User: An isoleucine on a strand, flanked by other hydrophobic residues, marks the site where a nanobody is modelled against an Actinomycetes toxin.

The target, possibly one domain of the toxin: MEVKDSALKHGVRPEDIRHALVNVIIVHFFDDYRMVVGPARDGSLLEVAVNRSSEVIHAMPVRPKFLRRK

The starting nanobody (VHH): EVQLVESGGGVVQPGGSLRLSCVASRISVSTSIMAWYRQTPGNQRDWLATIIPNDKTAYADSVKGRFTVSRDNAKNTVYLQMNSLRPEDTALYYCRDQIRDYWGQGTLVTVSS

Computed backbone of the complex, before any changes:
């Protein structure tokens, strides 16, 4: 798994990105990437974008719009 | 204001089971992100499990397969079913509303022979 510099700009550590990707709760599929929702190590929910090459391009605290598959 | 009240803690032998309850007021557990944590003296609170509105769940590796989070919307209550308990599960257990960042008072679980 490669984490691009753009994915680190919101201060989410790579270890927490990995934790979220291993403990996936929700996946949203888009044309060029998928948005994964999962917990950081402290249980807080992250949104993590992964492109078709399996590179992590975005990570930040989850926005409510990505929880609405309720 | 939101109130979360945990209960169900107690003393249990290794290998035993307990079911913790978290009764919420002034919020609906059905539309919130609810989580369980535990804490031992001198340590940070450890995340254990999360349940979101559509009943999807996630678990920390240390409890996966042994603990189950669930909820009863009619009783506005979140549960943590704890099976195959070990001495290292001894801790103060907290319920949390992750949206509003509100915590309960905690309920003590002691696993000891």
């Amino acid at each position: 798994m490669e984490v691009k510099d753009s994915a680190l700009k919101h201060g989410v550590r790579p270890e927490d990105i990995r934790h979220a990707l291993v403990n996936v709760i929700i996946v949203h599929f888009f044309d060029d990437y998928r948005m994964v929702v999962g917990p950081a190590r402290d249980g807080s929910l992250l949104e993590v974008a992964v492109n078709r090459s399996s590179e992590v391009i975005h990570a930040m605290p989850v926005r409510p719009k990505f929880l609405r598959r309720k | 204001e939101v109130q979360l009240v945990e209960s169900g803690g107690g003393v249990v032998q290794p290998g035993g089971s307990l079911r913790l309850s978290c009764v919420a007021s002034r919020i609906s557990v059905s539309t919130s992100i609810m989580a369980w944590y535990r804490q031992t003296p001198g340590n940070q609170r450890d995340w254990l499990a999360t349940i979101i509105p559509n009943d999807k769940t996630a678990y920390a590796d240390s409890v996966k397969g042994r603990f189950t989070v669930s909820r009863d919307n009619a009783k506005n209550t979140v549960y943590l079913q704890m099976n195959s308990l070990r001495p290292e599960d001894t801790a103060l257990y907290y319920c949390r509303d992750q949206i509003r960042d509100y915590w309960g008072q905690g309920t003590l679980v002691t696993v000891s022979s």

How do they meet?

Expert: All structures here are predictions, and every verdict on binding is computed from them rather than measured. Numbering is sequential along each chain, not an antibody scheme.

That isoleucine is target I25, and the binder's CDR2 residues I52, K56 and A58 gather around it, while N54 rests against target R69. In CDR1, I33 covers target L45 and L67. Framework W47 lies across target H19, P39, D42 and G43. Binder Y37 and Q98 hydrogen-bond to the target backbone at D42 and G43 respectively, and binder K64 bonds to target N23.

User: What does N54D+K56R in CDR2 do?

Expert: It is predicted to be tolerated, with no real change. D54 forms a salt bridge with target R69, and R56 adds a hydrogen bond to the backbone of target I25. However, R56 also brings positive charge near R69, which may cancel the benefit. The starting design remains the incumbent, meaning the best so far.

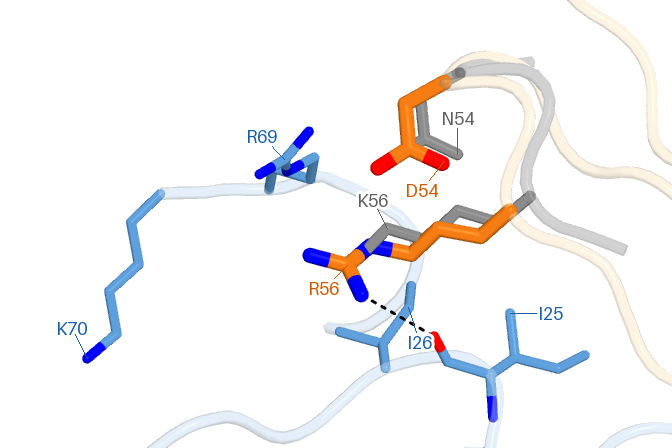
N54D+K56R, with old side chains in gray, new ones in orange, and target I25, I26, R69 and K70 in blue. These views use one predicted model apiece and draw its polar contacts as dashes; a bond that most other predictions lack is treated as absent in the text.

User: And K56I+Y59S, also in CDR2?

Expert: The calculation disfavors this variant. Beforehand, K56 lies against target I25 and Y59 grazes target N23. Afterward the binder cannot be placed reliably, so contacts cannot show which mutation is responsible.

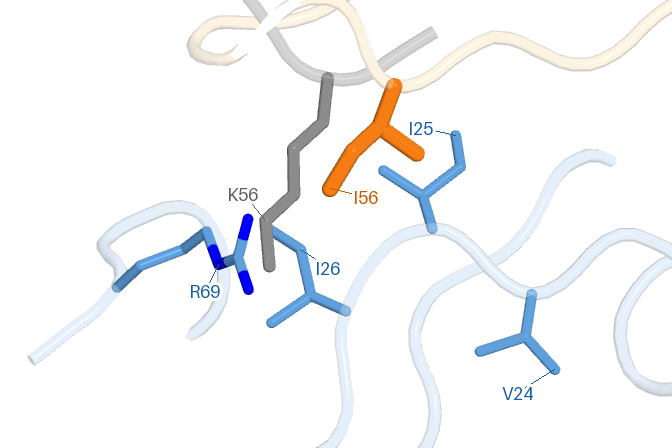
K56I beside target V24, I25, I26 and R69.

User: What about I33P in CDR1 with Q98L in CDR3?

Expert: I33P+Q98L is predicted to strengthen binding and becomes the incumbent. Position 98 trades its hydrogen bond to target G43 for packing against target L45, which P33 also touches. Binder Y37 and W47 gain contact with target D42 and N23 respectively, and binder R96 bonds to the D42 backbone, although K64 loses its bond. Enclosing a leucine in nonpolar side chains plausibly helps, but neither mutation can take sole credit.

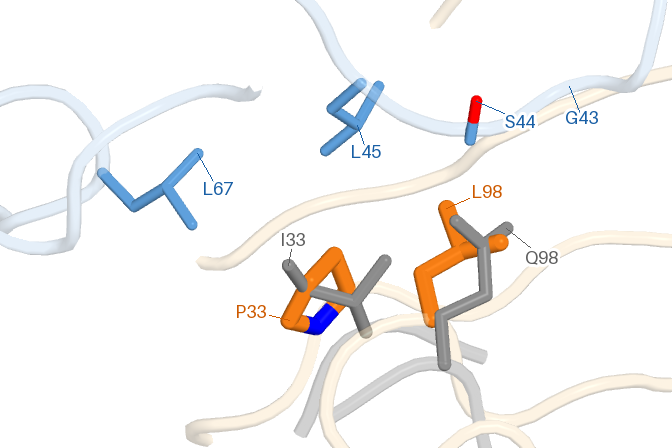
I33P+Q98L with target G43, S44, L45 and L67.

User: How does N54Q+K56R fare on that background?

Expert: It is favored by the calculation, and both mutations carry forward. Where N54 only brushes target R69, the longer Q54 brushes L67 and R68 too. R56 keeps the lysine's packing on target I25 and I26 and adds a bond to the I25 backbone, despite the nearby charge of R69. Either change could contribute.

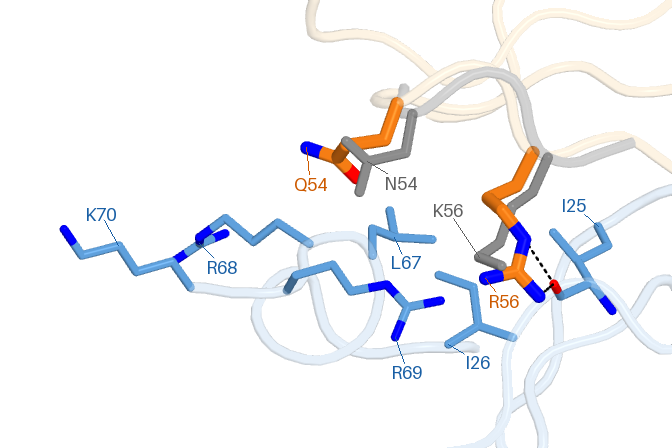
N54Q+K56R among target I25, I26 and L67 through K70.

User: What happens with P33E+R56T?

Expert: Binding is predicted to weaken. E33 still meets target L45 and L67, but a carboxylate is probably a poor partner for leucines. T56 gains a hydrogen bond to target R69 while giving up I26 and the I25 backbone bond. Elsewhere, binder I99 gains contact with target L67, and R96 loses its bond to target D42.

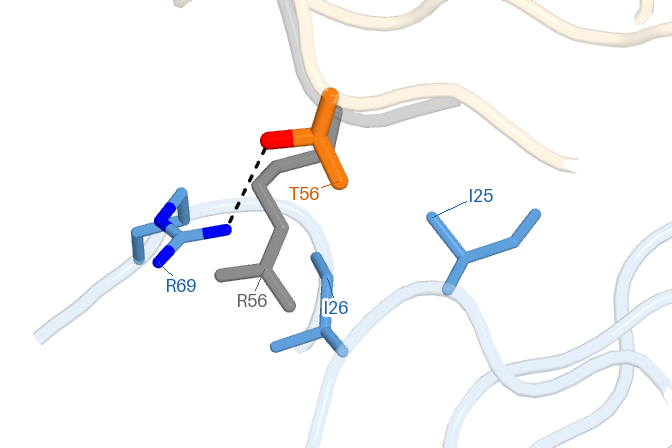
R56T near target I25, I26 and R69.

User: And R56G alone?

Expert: This mutation is predicted to be advantageous, giving a new incumbent. Glycine gives up the arginine's packing and hydrogen bond, and only skims target I25 and R69. Meanwhile, binder Q54 gains a hydrogen bond to the R69 backbone. Removing a bulky positive charge beside the target's arginine may relieve repulsion and let the glutamine settle, outweighing the lost contacts.

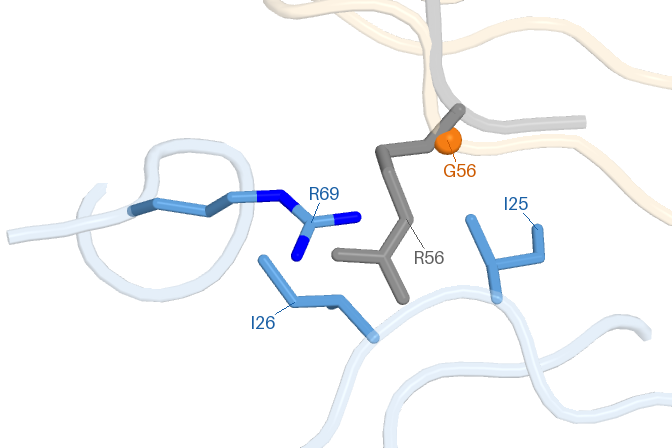
R56G alongside target I25, I26 and R69.

User: What does S28A in CDR1 change?

Expert: The calculation is indifferent to it, so the incumbent keeps S28. Neither serine nor alanine makes lasting contact with the target here, which probably explains why the hydroxyl matters little.

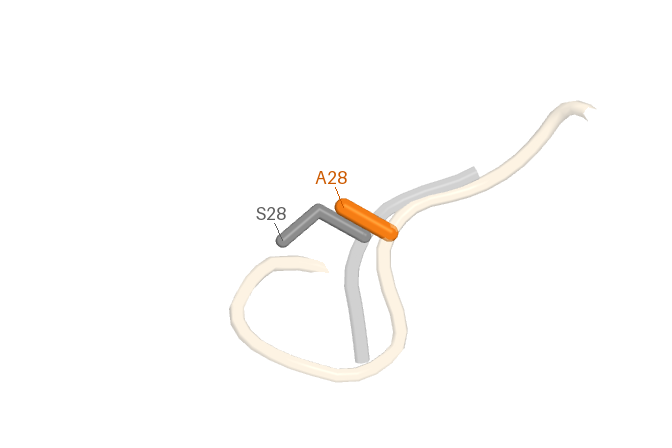
S28A, with no target residue close enough to draw.

User: How about R96K+L98G in CDR3?

Expert: The pair is predicted to be damaging. R96 lightly touches target D42 and S44, and L98 sits against target L45, whereas neither replacement holds a steady contact. Uncovering L45 is a likely cost, though the lysine or glycine's extra flexibility could also matter.

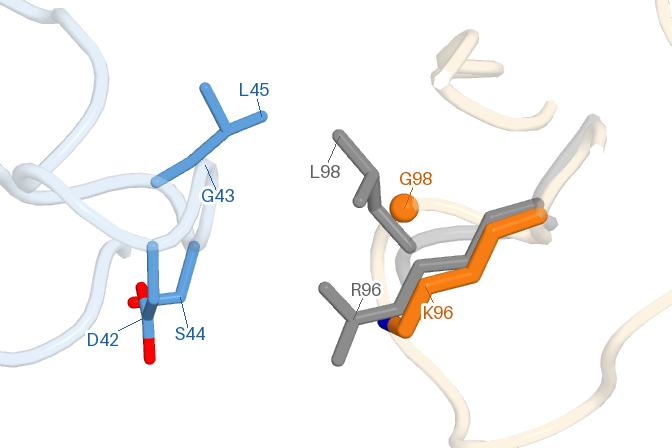
R96K+L98G facing target D42, G43, S44 and L45.

User: What comes of I52W+L98N, spanning CDR2 and CDR3?

Expert: It is strongly disfavored by the calculation. In the incumbent, I52 rests on target I25 and I26, and L98 on target L45. The variant has no dependable pose, so any explanation is tentative: tryptophan may be too bulky, and asparagine too polar, for these hydrophobic patches.

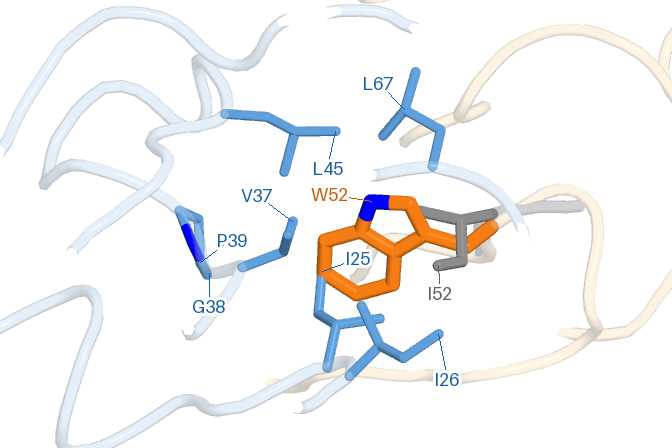
I52W laid onto the earlier design's pose, near target I25, I26, P39, L45 and L67.

User: And R96L by itself?

Expert: Weaker binding is predicted. The binder adopts a different pose, with L96 glancing off target R69 instead of lying by D42 and S44. Light as its contacts are, R96 may help orient the binder through its positive charge near the acidic D42.

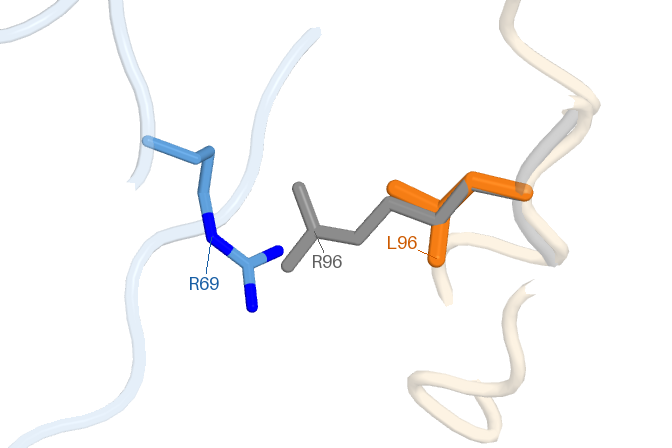
R96L and target R69, with the old binder laid onto the new pose.

User: What about R96N+I99M, both in CDR3?

Expert: This variant is predicted to be severely damaging. N96 has no stable target contact, while M99 packs against target P64 and L67, going beyond the isoleucine's slight touch on L67. Added packing thus guarantees nothing. Losing the arginine may again hurt, but the contacts do not explain so large a drop.

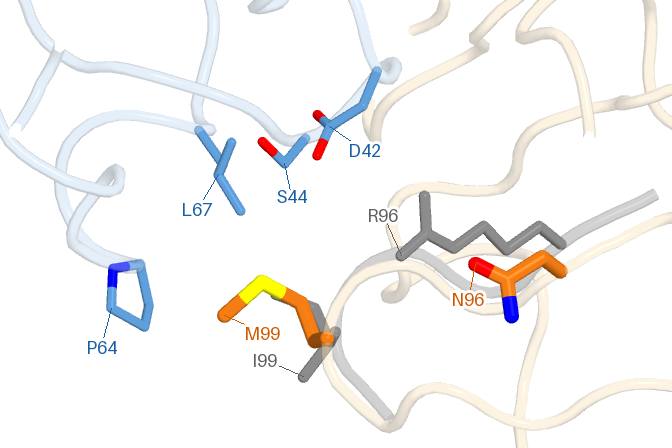
R96N+I99M with target D42, S44, P64 and L67.

User: How does I52F+Q54N compare with the incumbent?

Expert: The calculation disfavors it heavily, and no trustworthy pose emerges. Phenylalanine may crowd the spot where I52 meets target I25 and I26, and the shorter asparagine may miss the bond Q54 makes to the backbone of target R69.

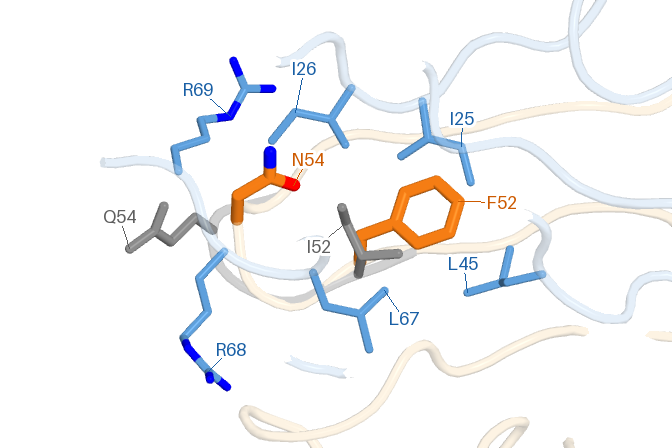
I52F+Q54N laid onto the earlier design's pose, beside target I25, I26, L45 and L67 through R69.

User: And I52F+G56R?

Expert: Binding is predicted to weaken greatly here too. The model cannot settle on a placement once both side chains near target I25 are enlarged. Every variant with an aromatic residue at 52 shares this result, suggesting a size limit, although each carries a second mutation.

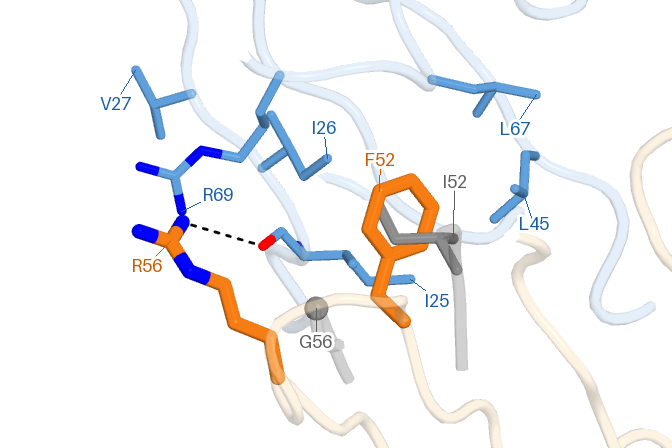
I52F+G56R near target I25, I26, V27, L45, L67 and R69.

User: What does Y59F in CDR2 do?

Expert: It is predicted to be tolerated without gain, and Y59 stays. Either ring makes only glancing contact with target N23, so the hydroxyl appears dispensable.

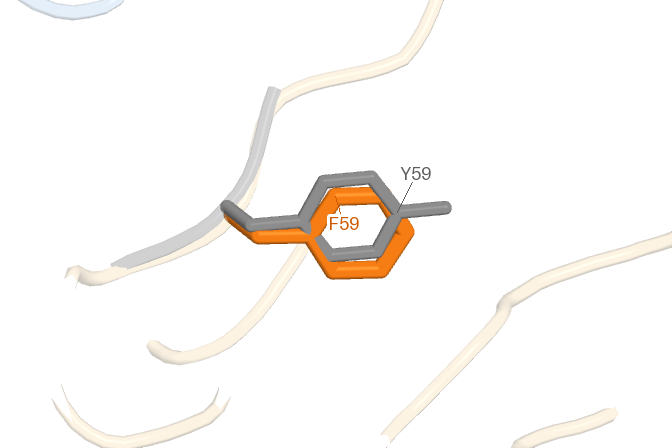
Y59F, with no target residue within drawing distance.

User: How does P33V turn out?

Expert: Valine is disfavored by the calculation. Like proline, it contacts target L45 and L67, but binder L98 loses its packing on L45 and Y37 its packing on target D42, while K64 regains its bond to target N23. Proline's rigid ring may support the fit of neighboring residues in a way that hydrophobicity alone cannot.

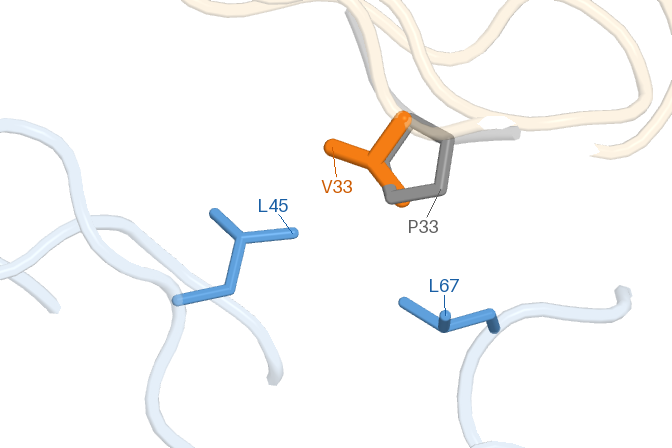
P33V against target L45 and L67.

User: What about I52V+I99S?

Expert: Stronger binding is predicted, and this variant becomes the incumbent. V52 keeps the contacts with target I25 and I26 using a smaller side chain, while S99 gives up a faint touch on target L67. Valine may fit more comfortably, but no new contact explains the gain, and the mutations' effects cannot be separated.

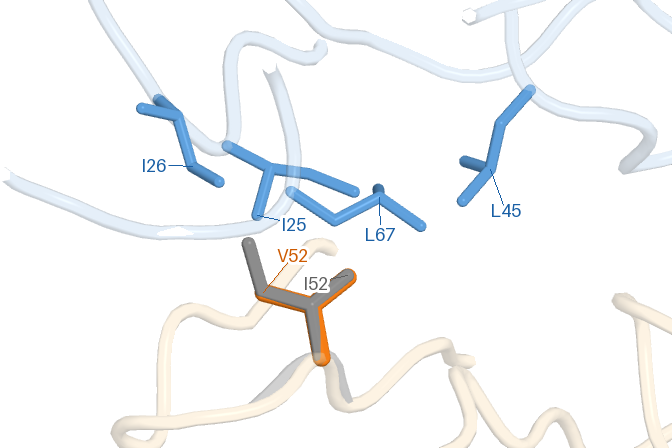
I52V with target I25, I26, L45 and L67.

User: And T57V+A58M in CDR2?

Expert: That combination is predicted to be highly damaging. In the incumbent, T57 skims target V24 and I25, and A58 nestles against target N23 and I25. The variant yields no reliable pose. Methionine may overfill the alanine's space, though losing the threonine hydroxyl could also contribute.

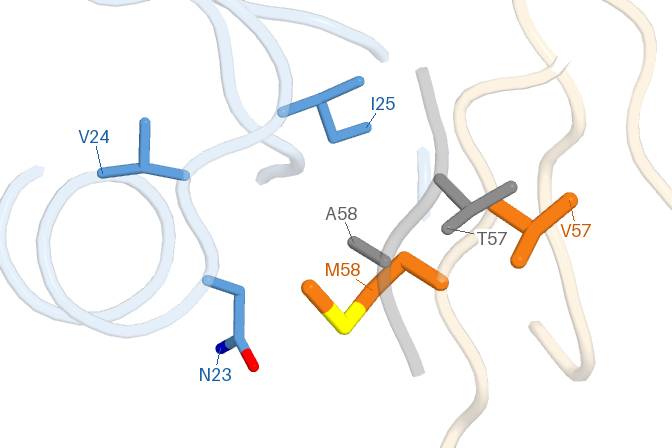
T57V+A58M beside target N23, V24 and I25.

User: What is the result of Q54N+G56R?

Expert: It is predicted to weaken binding. R56 restores packing on target I25, but N54 merely grazes target R69, without the glutamine's backbone bond. This fits the idea that the longer amide works best with a small neighbor at 56.

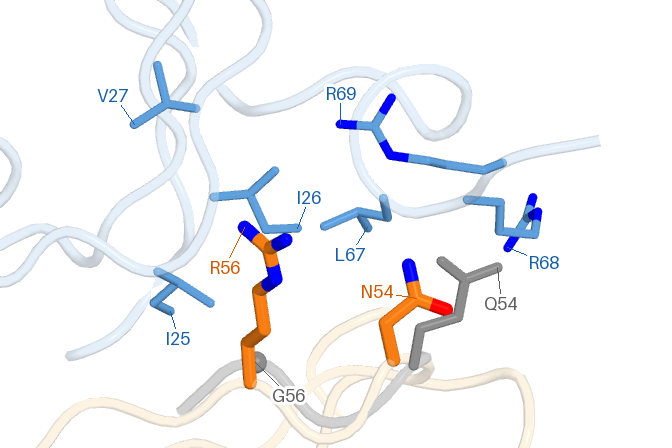
Q54N+G56R near target I25 through V27 and L67 through R69.

User: Which design comes out best overall?

Expert: The one carrying I33P+I52V+N54Q+K56G+Q98L+I99S. The calculation favors it by a wide margin over the start, and its interface is predicted with confidence.

Its sequence: EVQLVESGGGVVQPGGSLRLSCVASRISVSTSPMAWYRQTPGNQRDWLATIVPQDGTAYADSVKGRFTVSRDNAKNTVYLQMNSLRPEDTALYYCRDLSRDYWGQGTLVTVSS

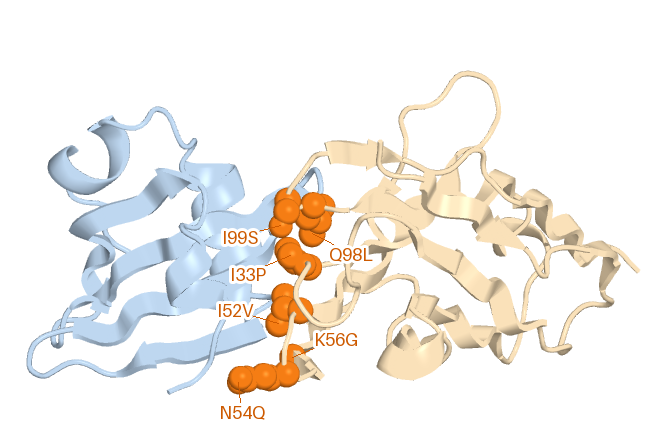
The whole final complex, with the target pale blue, the binder pale orange, and side chains that differ from the start as orange spheres.

User: What does this target want from a binder?

Expert: The predictions favor close-fitting cover for two hydrophobic patches. Around target I25 and I26, that means compact binder residues: T50, V52 and A58. At target L45 and L67, it means proline at binder position 33, with L98 also covering L45.

Around these patches, the favored design bonds to the target backbone, Q54 to R69 and Y37 to D42, while binder W47 spreads across target H19, N23, P39 and G43. Positions 37, 47 and 50 are never varied, so their roles rest on modelled contacts alone. The calculation also prefers glycine to arginine at binder position 56, beside target R69, and retains arginine at 96, near target D42.

It disfavors variants with aromatics at 52, methionine at 58, glutamate or valine at 33, glycine or asparagine at 98, or any tested replacement for R96. Most of those warnings come from paired mutations, and only P33V and R96L are seen in isolation.